# Minibinder variants against harbor seal leptin

The target is leptin from Phoca vitulina: VPIQRVQDDTKTLIKTIITRINDISPPQGVCSRPRVAGLDFIPRVQSVRTLSGMDQILATYQQILTSLQSRSVVQIANDLANLRALLRLLASAKSCPVPRARGSDTIKGLGNVLRASVHSAEVVALSRLKAALQDMLRQLDRNPGC

Starting minibinder: MSPEEKKREKELEESLKLYKIGKRTYKLLIKLYKEKQEELKKAGGKRAEQIKDDLELLANAIEGLKDFLEFWKEVIKELSQ

Structure prediction before any mutation:
């Protein structure tokens, strides 16, 4: 596995996803933050130092974005699938086990999405996903563990 | 060039980049899958079970990349009209 090529592709894909999120949800309007009640199933950003942890975060967001069934985010959910595949290649290059992320307890959260505005859930999910991707971009330069 | 044409050109450029990355990822996953199959022939016990689980996960990733590539191929086709 050409680790440097895979790492460069991973960083390029992350940057591209961030750009698409900014196009969908422009980074302004701190005064118009959406209400977040009932959206606790969407993970808040934590620094993730392992490839398996990164994969788990991406699996959760992939599940969330797919459940929204919004045309504006379907391409991002699809991009996350490719990003997760790249993480599997990085894991192989480091002799790590293949990441085995499970979904979150989103069954309860899906009920909350239906009660909450789909637009609010989309805005919160994209904002938090962008923050997670920015952290992953930083962590990839710091040789994350398995 | 109008703002709309600039946006379409930017979207096409990004879509082509994603497609190229996806094709490379796909080829590398196929290679990794085949390497794991060869390792399975040499393994027994728990290691063999772990490799079988890894192969299932890799097969799912490979299938997902086929869908990814078909999707972006269609996006590129639409943007190129």
């Amino acid at each position: 596995v050409p680790i440097q090529r895979v790492q460069d592709d991973t960083k390029t894909l992350i940057k591209t996803i961030i750009t698409r999120i900014n196009d969908i949800s422009p980074p302004q309007g701190v005064c118009s933050r959406p209400r977040v009640a009932g959206l606790d199933f969407i993970p808040r950003v934590q620094s993730v130092r392992t490839l398996s942890g990164m994969d788990q975060i991406l699996a959760t967001y992939q599940q969330i974005l797919t459940s929204l069934q919004s045309r504006s985010v379907v391409q991002i959910a699809n991009d996350l699938a490719n990003l997760r595949a790249l993480l599997r290649l990085l894991a192989s290059a480091k002799s790590c086990p293949v990441p085995r992320a499970r979904g979150s307890d989103t069954i309860k959260g899906l009920g909350n999405v239906l009660r909450a505005s789909v637009h609010s859930a989309e805005v919160v999910a994209l904002s938090r996903l962008k923050a997670a991707l920015q952290d992953m971009l930083r962590q990839l330069d710091r040789n994350p563990g398995c | 060039m109008s703002p709309e044409e600039k946006k379409r050109e930017k979207e096409l450029e990004e879509s082509l980049k994603l497609y190229k990355i996806g094709k490379r990822t796909y080829k590398l996953l196929i290679k990794l899958y085949k390497e794991k199959q060869e390792e399975l022939k040499k393994a027994g016990g728990k290691r063999a079970e772990q490799i079988k689980d890894d192969l299932e996960l890799l097969a799912n990733a490979i299938e997902g990349l086929k869908d990814f590539l078909e999707f972006w191929k269609e996006v590129i086709k639409e943007l190129s009209q």

All structures here are models, and every effect on binding is a computed estimate with no experimental test behind it.

## The helical face and the neighboring loop

Round 1 makes T25L, D53Q, F71N and V75T. Binder T25 rests on target A85 and L86, and F71 on target Q75, while D53 and V75 only graze leptin. The predicted binding verdict on these changes is strongly unfavorable. No reliable bound arrangement emerges, so contacts cannot explain the result. Leucine may crowd position 25, or asparagine may be too small at 71. The starting design stays.

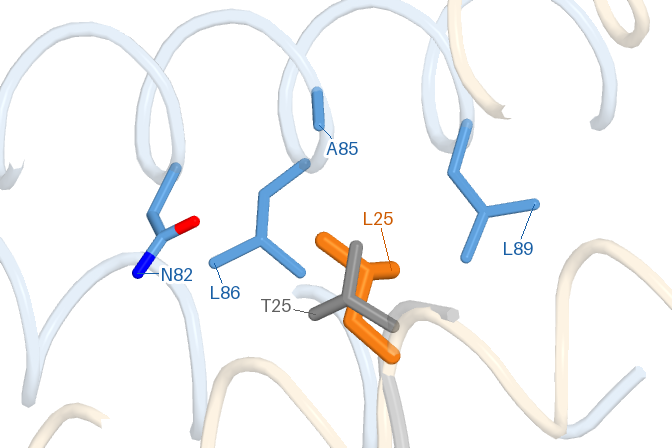
T25L beside target N82, A85, L86 and L89, with the old side chain gray, the new one orange and target residues blue. These views use one predicted model apiece and draw its polar contacts as dashes; a bond that most other predictions lack is treated as absent in the text.

Round 2 tries D53W and D54V. Binder D53 brushes target R100, while D54 forms a salt bridge with that arginine and leans on target V98. Checked in silico, the pair looks like a wash and is not kept. W53 hydrogen-bonds to the backbone of target P99 and touches A101, while V54 retains target V98. These and nearby new contacts may offset the lost salt bridge.

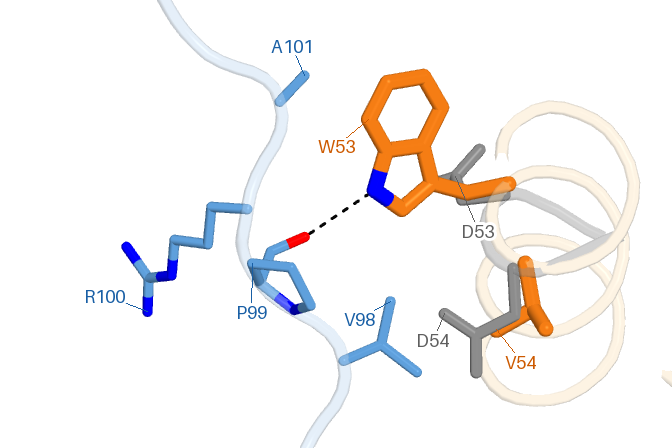
D53W and D54V with target V98, P99, R100 and A101.

Round 3 combines I21K, R24H and F68R. Binder I21 lies against target D9 and T12, R24 pairs with target D9, and F68 covers target N78, D79 and N82. With these changes in place, predicted binding is far weaker than for the starting design, which stands. The binder has no dependable placement. Putting charges at two hydrophobic contacts while removing a salt bridge is plausibly costly, though the effects cannot be separated.

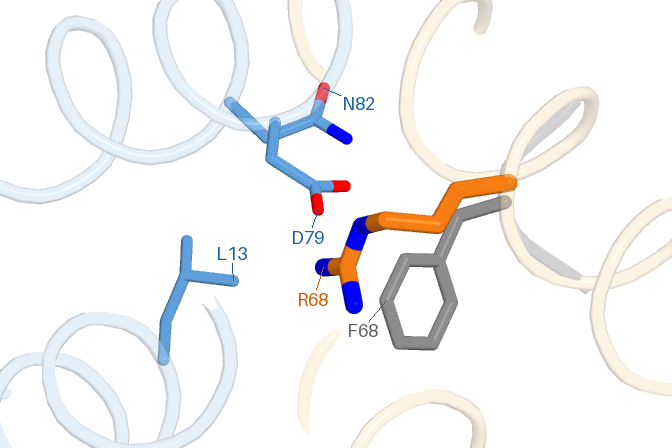
F68R with target L13, D79 and N82.

Round 4 brings K17I, K31E, L58V and L65M. Binder K17 touches target T12, and L65 sits on target N82 and A85; K31 and L58 make no lasting contact. If these changes go ahead, the starting design is expected to be outperformed, so all four carry forward. M65 keeps the same partners, I17 skims target T12 and T16, V58 skims target V98, and binder L32 now reaches target L89. Flexible methionine may let the helices settle together, but these modest shifts single out no cause.

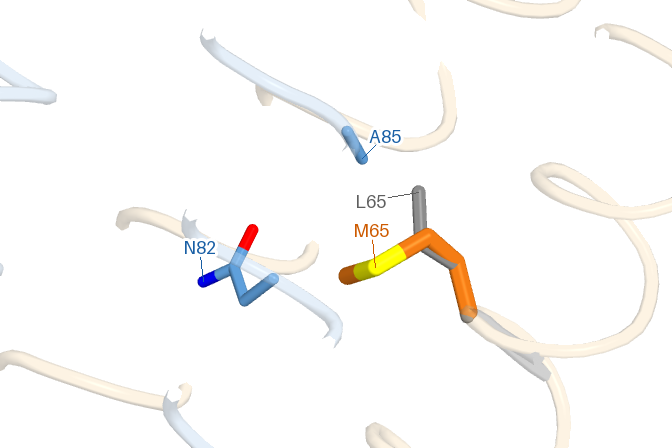
L65M with target N82 and A85.

## The binder's first helix

Round 5 tests I17V, I21N, L29F and E35W. Binder I21 nestles against target D9, T12 and L13, and L29 against target L89. I17 makes only light contact, and E35 none that persists. The calculations indicate that this set strongly disfavors complex formation, and it is dropped. The model finds no convincing way to dock the variant. Polar asparagine may be a poor substitute for isoleucine beside target L13, although the other changes could contribute.

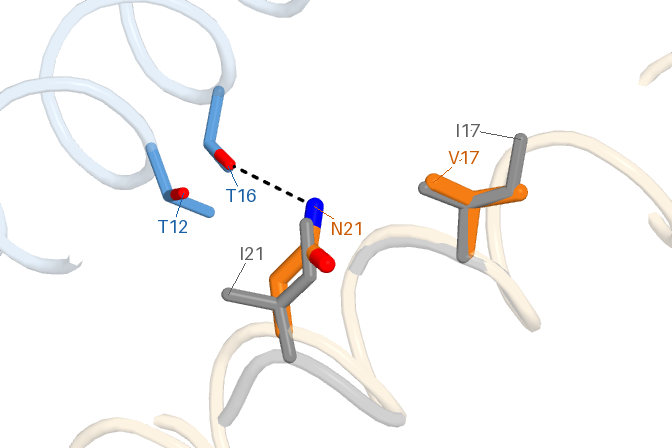
I21N and I17V with target T12 and T16.

Round 6 makes R24Y, T25W, L28T and D54V. Binder R24 bridges to target D9, and T25 hydrogen-bonds to target N82 while touching A85 and L86. Binder L28 meets target P2 and L89, and D54 meets target V98. Benchmarked against the best design so far, the variant ranks far lower for predicted binding and is discarded. Its bound geometry is uncertain. Since D54V is tolerated alongside D53W in round 2, suspicion falls on the first helix, where a salt bridge partner disappears and a small residue becomes very large.

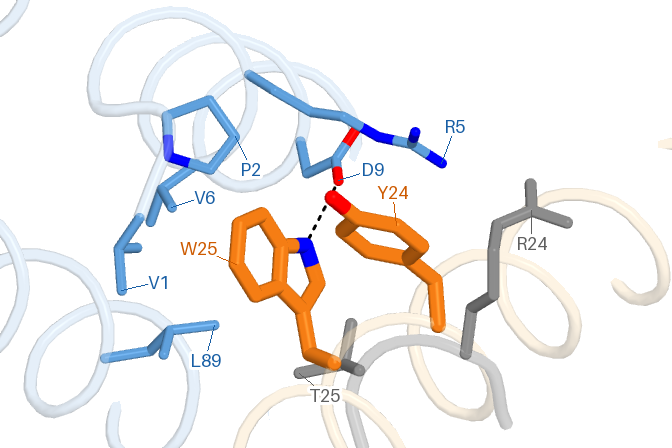
T25W and R24Y with target V1, P2, R5, V6, D9 and L89.

## The binder's second helix and the target's arginine loop

Round 7 pairs L28T with L57W. Binder L28 contacts target P2 and L89, and L57 lies along target V98 and R100. For this pair, the computed binding verdict is unfavorable, and neither change is kept. T28 holds the same partners, W57 touches target R88 and V98, and binder T25 and L32 lose contacts. Threonine may cover its nonpolar patch less well, or the bulky tryptophan may shift the binder.

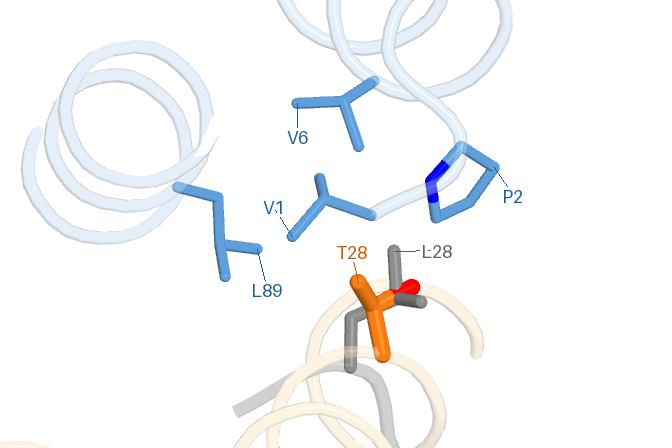
L28T with target V1, P2, V6 and L89.

Round 8 tries L57E, F71W and W72Q. Binder L57 rests on target V98 and R100, and F71 on target Q75. W72 touches target R20 and Q75 and hydrogen-bonds to D79. Checked in silico, the trio looks like a binder upgrade and becomes the best design so far. E57 preserves the loop packing and adds a salt bridge to target R102. W71 spans target Q75 and N78, and Q72 hydrogen-bonds to that same Q75. Glutamate plausibly suits this positively charged loop, though the gain belongs to the three changes together.

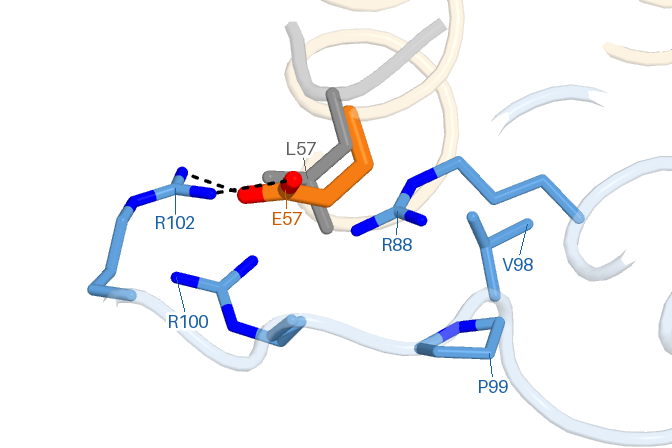
L57E with target R88, V98, P99, R100 and R102.

Round 9 makes Q50E and W71Y. Binder Q50 just reaches target P97, and W71 covers target Q75 and N78. With both changes in place, modeled binding is about the same as for the best design so far, which is retained. Y71 keeps both partners and adds target V74, suggesting that either aromatic ring can serve here. E50 only grazes target R100, so its charge probably adds little.

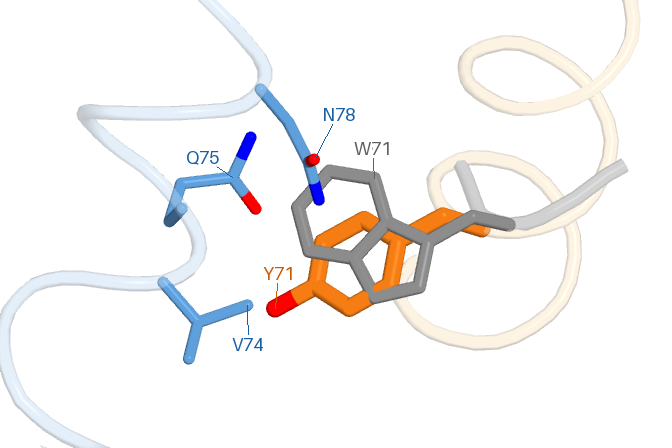
W71Y with target V74, Q75 and N78.

## Along the target's first helix

Round 10 tests I21Y, R24E and K36I. Binder I21 sits on target D9 and T12, R24 pairs with target D9 near the like-charged R5, and K36 skims target S92 and V98. If these changes go ahead, the best design so far is predicted to remain much the better binder, so they are left out. No trustworthy complex is modeled. Glutamate at 24 might attract target R5 but would likely repel D9, and tyrosine may not fit the space isoleucine fills.

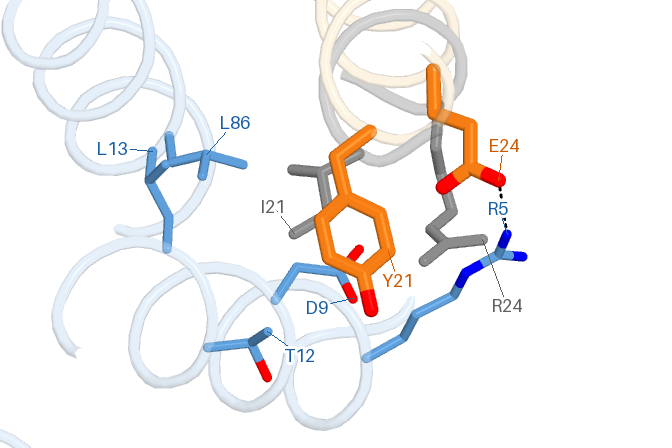
I21Y and R24E with target R5, D9, T12, L13 and L86.

Round 11 combines E14Y, T25F, D54V and E57W. Binder E14 and E57 form salt bridges with target R20 and R102, respectively. T25 touches target A85, L86 and L89, and D54 hydrogen-bonds to the backbone of target V98. The calculations indicate that these changes heavily disfavor complex formation, and none is kept. Y14 spreads over target T16, T19, R20 and D23, hydrogen-bonding to the last. F25 keeps its neighbors, V54 hardly reaches target V98, and W57 meets target R88 and V98. The added rings apparently cannot repay the loss of both glutamate salt bridges and the backbone hydrogen bond.

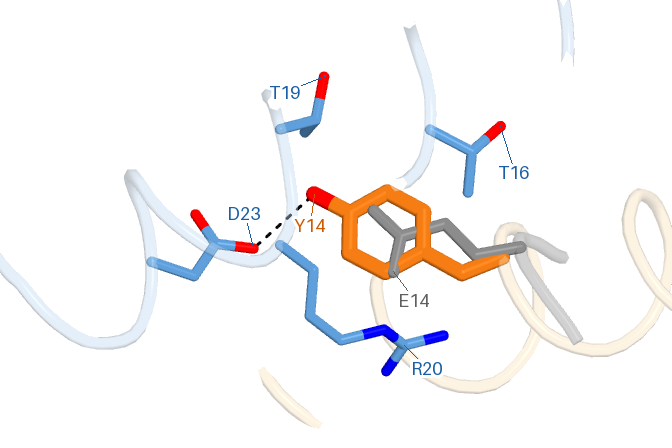
E14Y with target T16, T19, R20 and D23.

## The target's N-terminal patch

Round 12 brings L28F, L29I and N60E. Binder L28 and L29 both touch target L89, with L28 also on target P2; N60 has no stable partner. Benchmarked against the best design so far, the variant ranks about equally for predicted binding and is not adopted. F28 extends to target V1, R5 and V6, I29 stays on target L89, and E60 pairs with target R102. Packing lost at binder E14, L18 and T25 may cancel these gains, but the contacts do not clearly explain the tie.

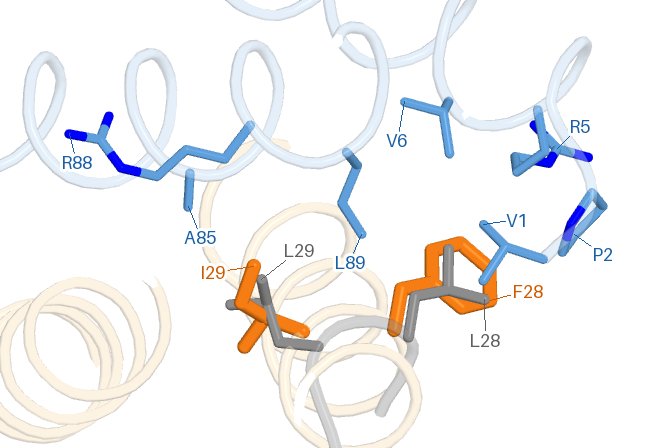
L28F and L29I with target V1, P2, R5, V6 and L89.

Round 13 makes L18V and L28Y. Binder L18 lies against target L13 and T16, and L28 against target P2 and L89. Looking at this pair, the predicted binding verdict is slightly favorable, and both changes carry forward. V18 retains only target L13, while Y28 adds target V1 and V6. Broader coverage of this nonpolar patch may help. However, phenylalanine covers it too in round 12 without a net gain, so L18V could matter as well.

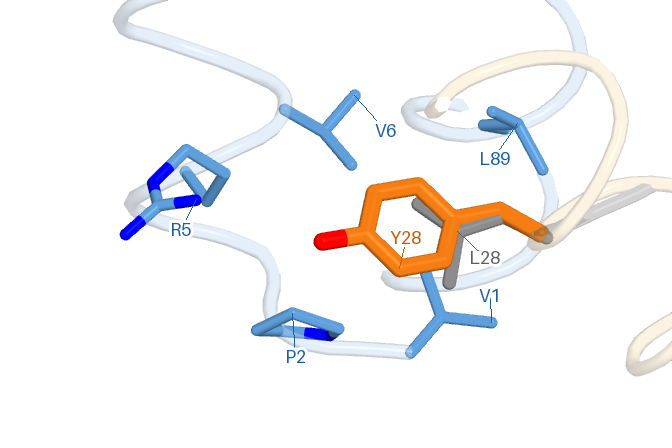
L28Y with target V1, P2, R5, V6 and L89.

Round 14 tries E11R, Y28L, D54E and F68Y. Binder E11 brushes target R20, Y28 covers the N-terminal patch, D54 holds the backbone of target V98, and F68 rests on target N78 and N82. Checked in silico, the set looks about even with the best design so far, which stays. L28 gives up target V1 and V6, Y68 adds a hydrogen bond to target D79, and R11 and E54 keep their predecessors' contacts. Small gains and losses probably balance.

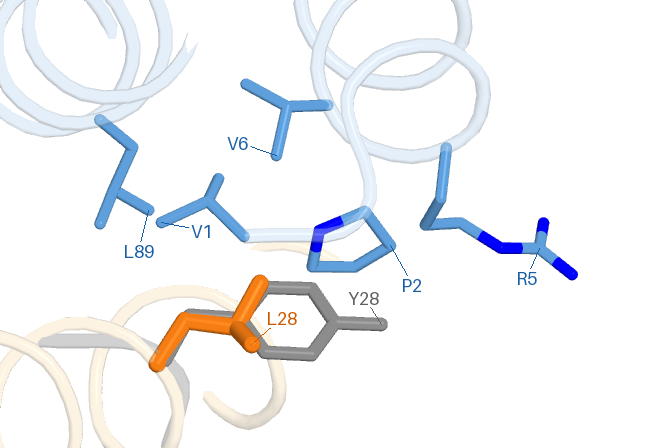
Y28L with target V1, P2, R5, V6 and L89.

## The whole interface

The best design overall comes from round 13 and is predicted to bind far better than the start. It carries K17I, L18V, L28Y, K31E, L57E, L58V, L65M, F71W and W72Q.

Final sequence: MSPEEKKREKELEESLIVYKIGKRTYKYLIELYKEKQEELKKAGGKRAEQIKDDLEEVANAIEGMKDFLEWQKEVIKELSQ

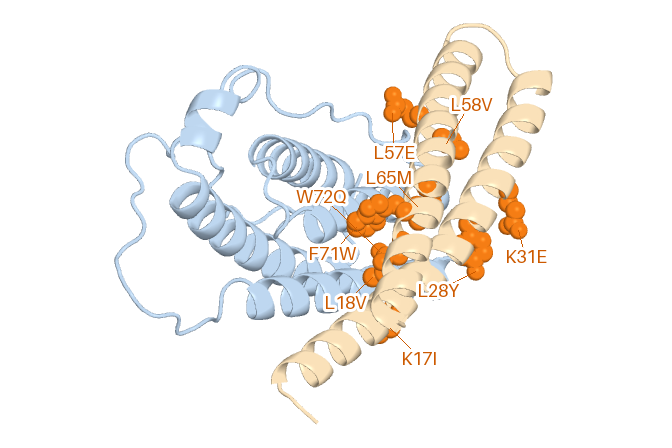
The whole final complex, with leptin pale blue, the binder pale orange and side chains that differ from the start as orange spheres.

On the binder's first helix, the predictions favor isoleucine at 21 against target T12 and L13, arginine at 24 facing target D9, and a small threonine at 25 over target A85 and L86. Leucine or an aromatic ring at 28, with perhaps a slight edge for tyrosine, joins aliphatic residues at 29 and 32 around target L89.

On the second helix, they favor a nonpolar side chain at 65 and aromatic rings at 68 and 71, along the target surface from V74 to A85. Acidic binder residues suit the edges: 14 faces target R20, 57 faces target R102, and 54 accepts a hydrogen bond from the backbone of target V98.

The changes to avoid are charged, polar or aromatic replacements at 21, loss of arginine at 24, extra bulk at 25, threonine at 28 and tryptophan at 57. Each appears only in variants with weaker predicted binding, though always alongside other changes, so its individual cost remains an inference.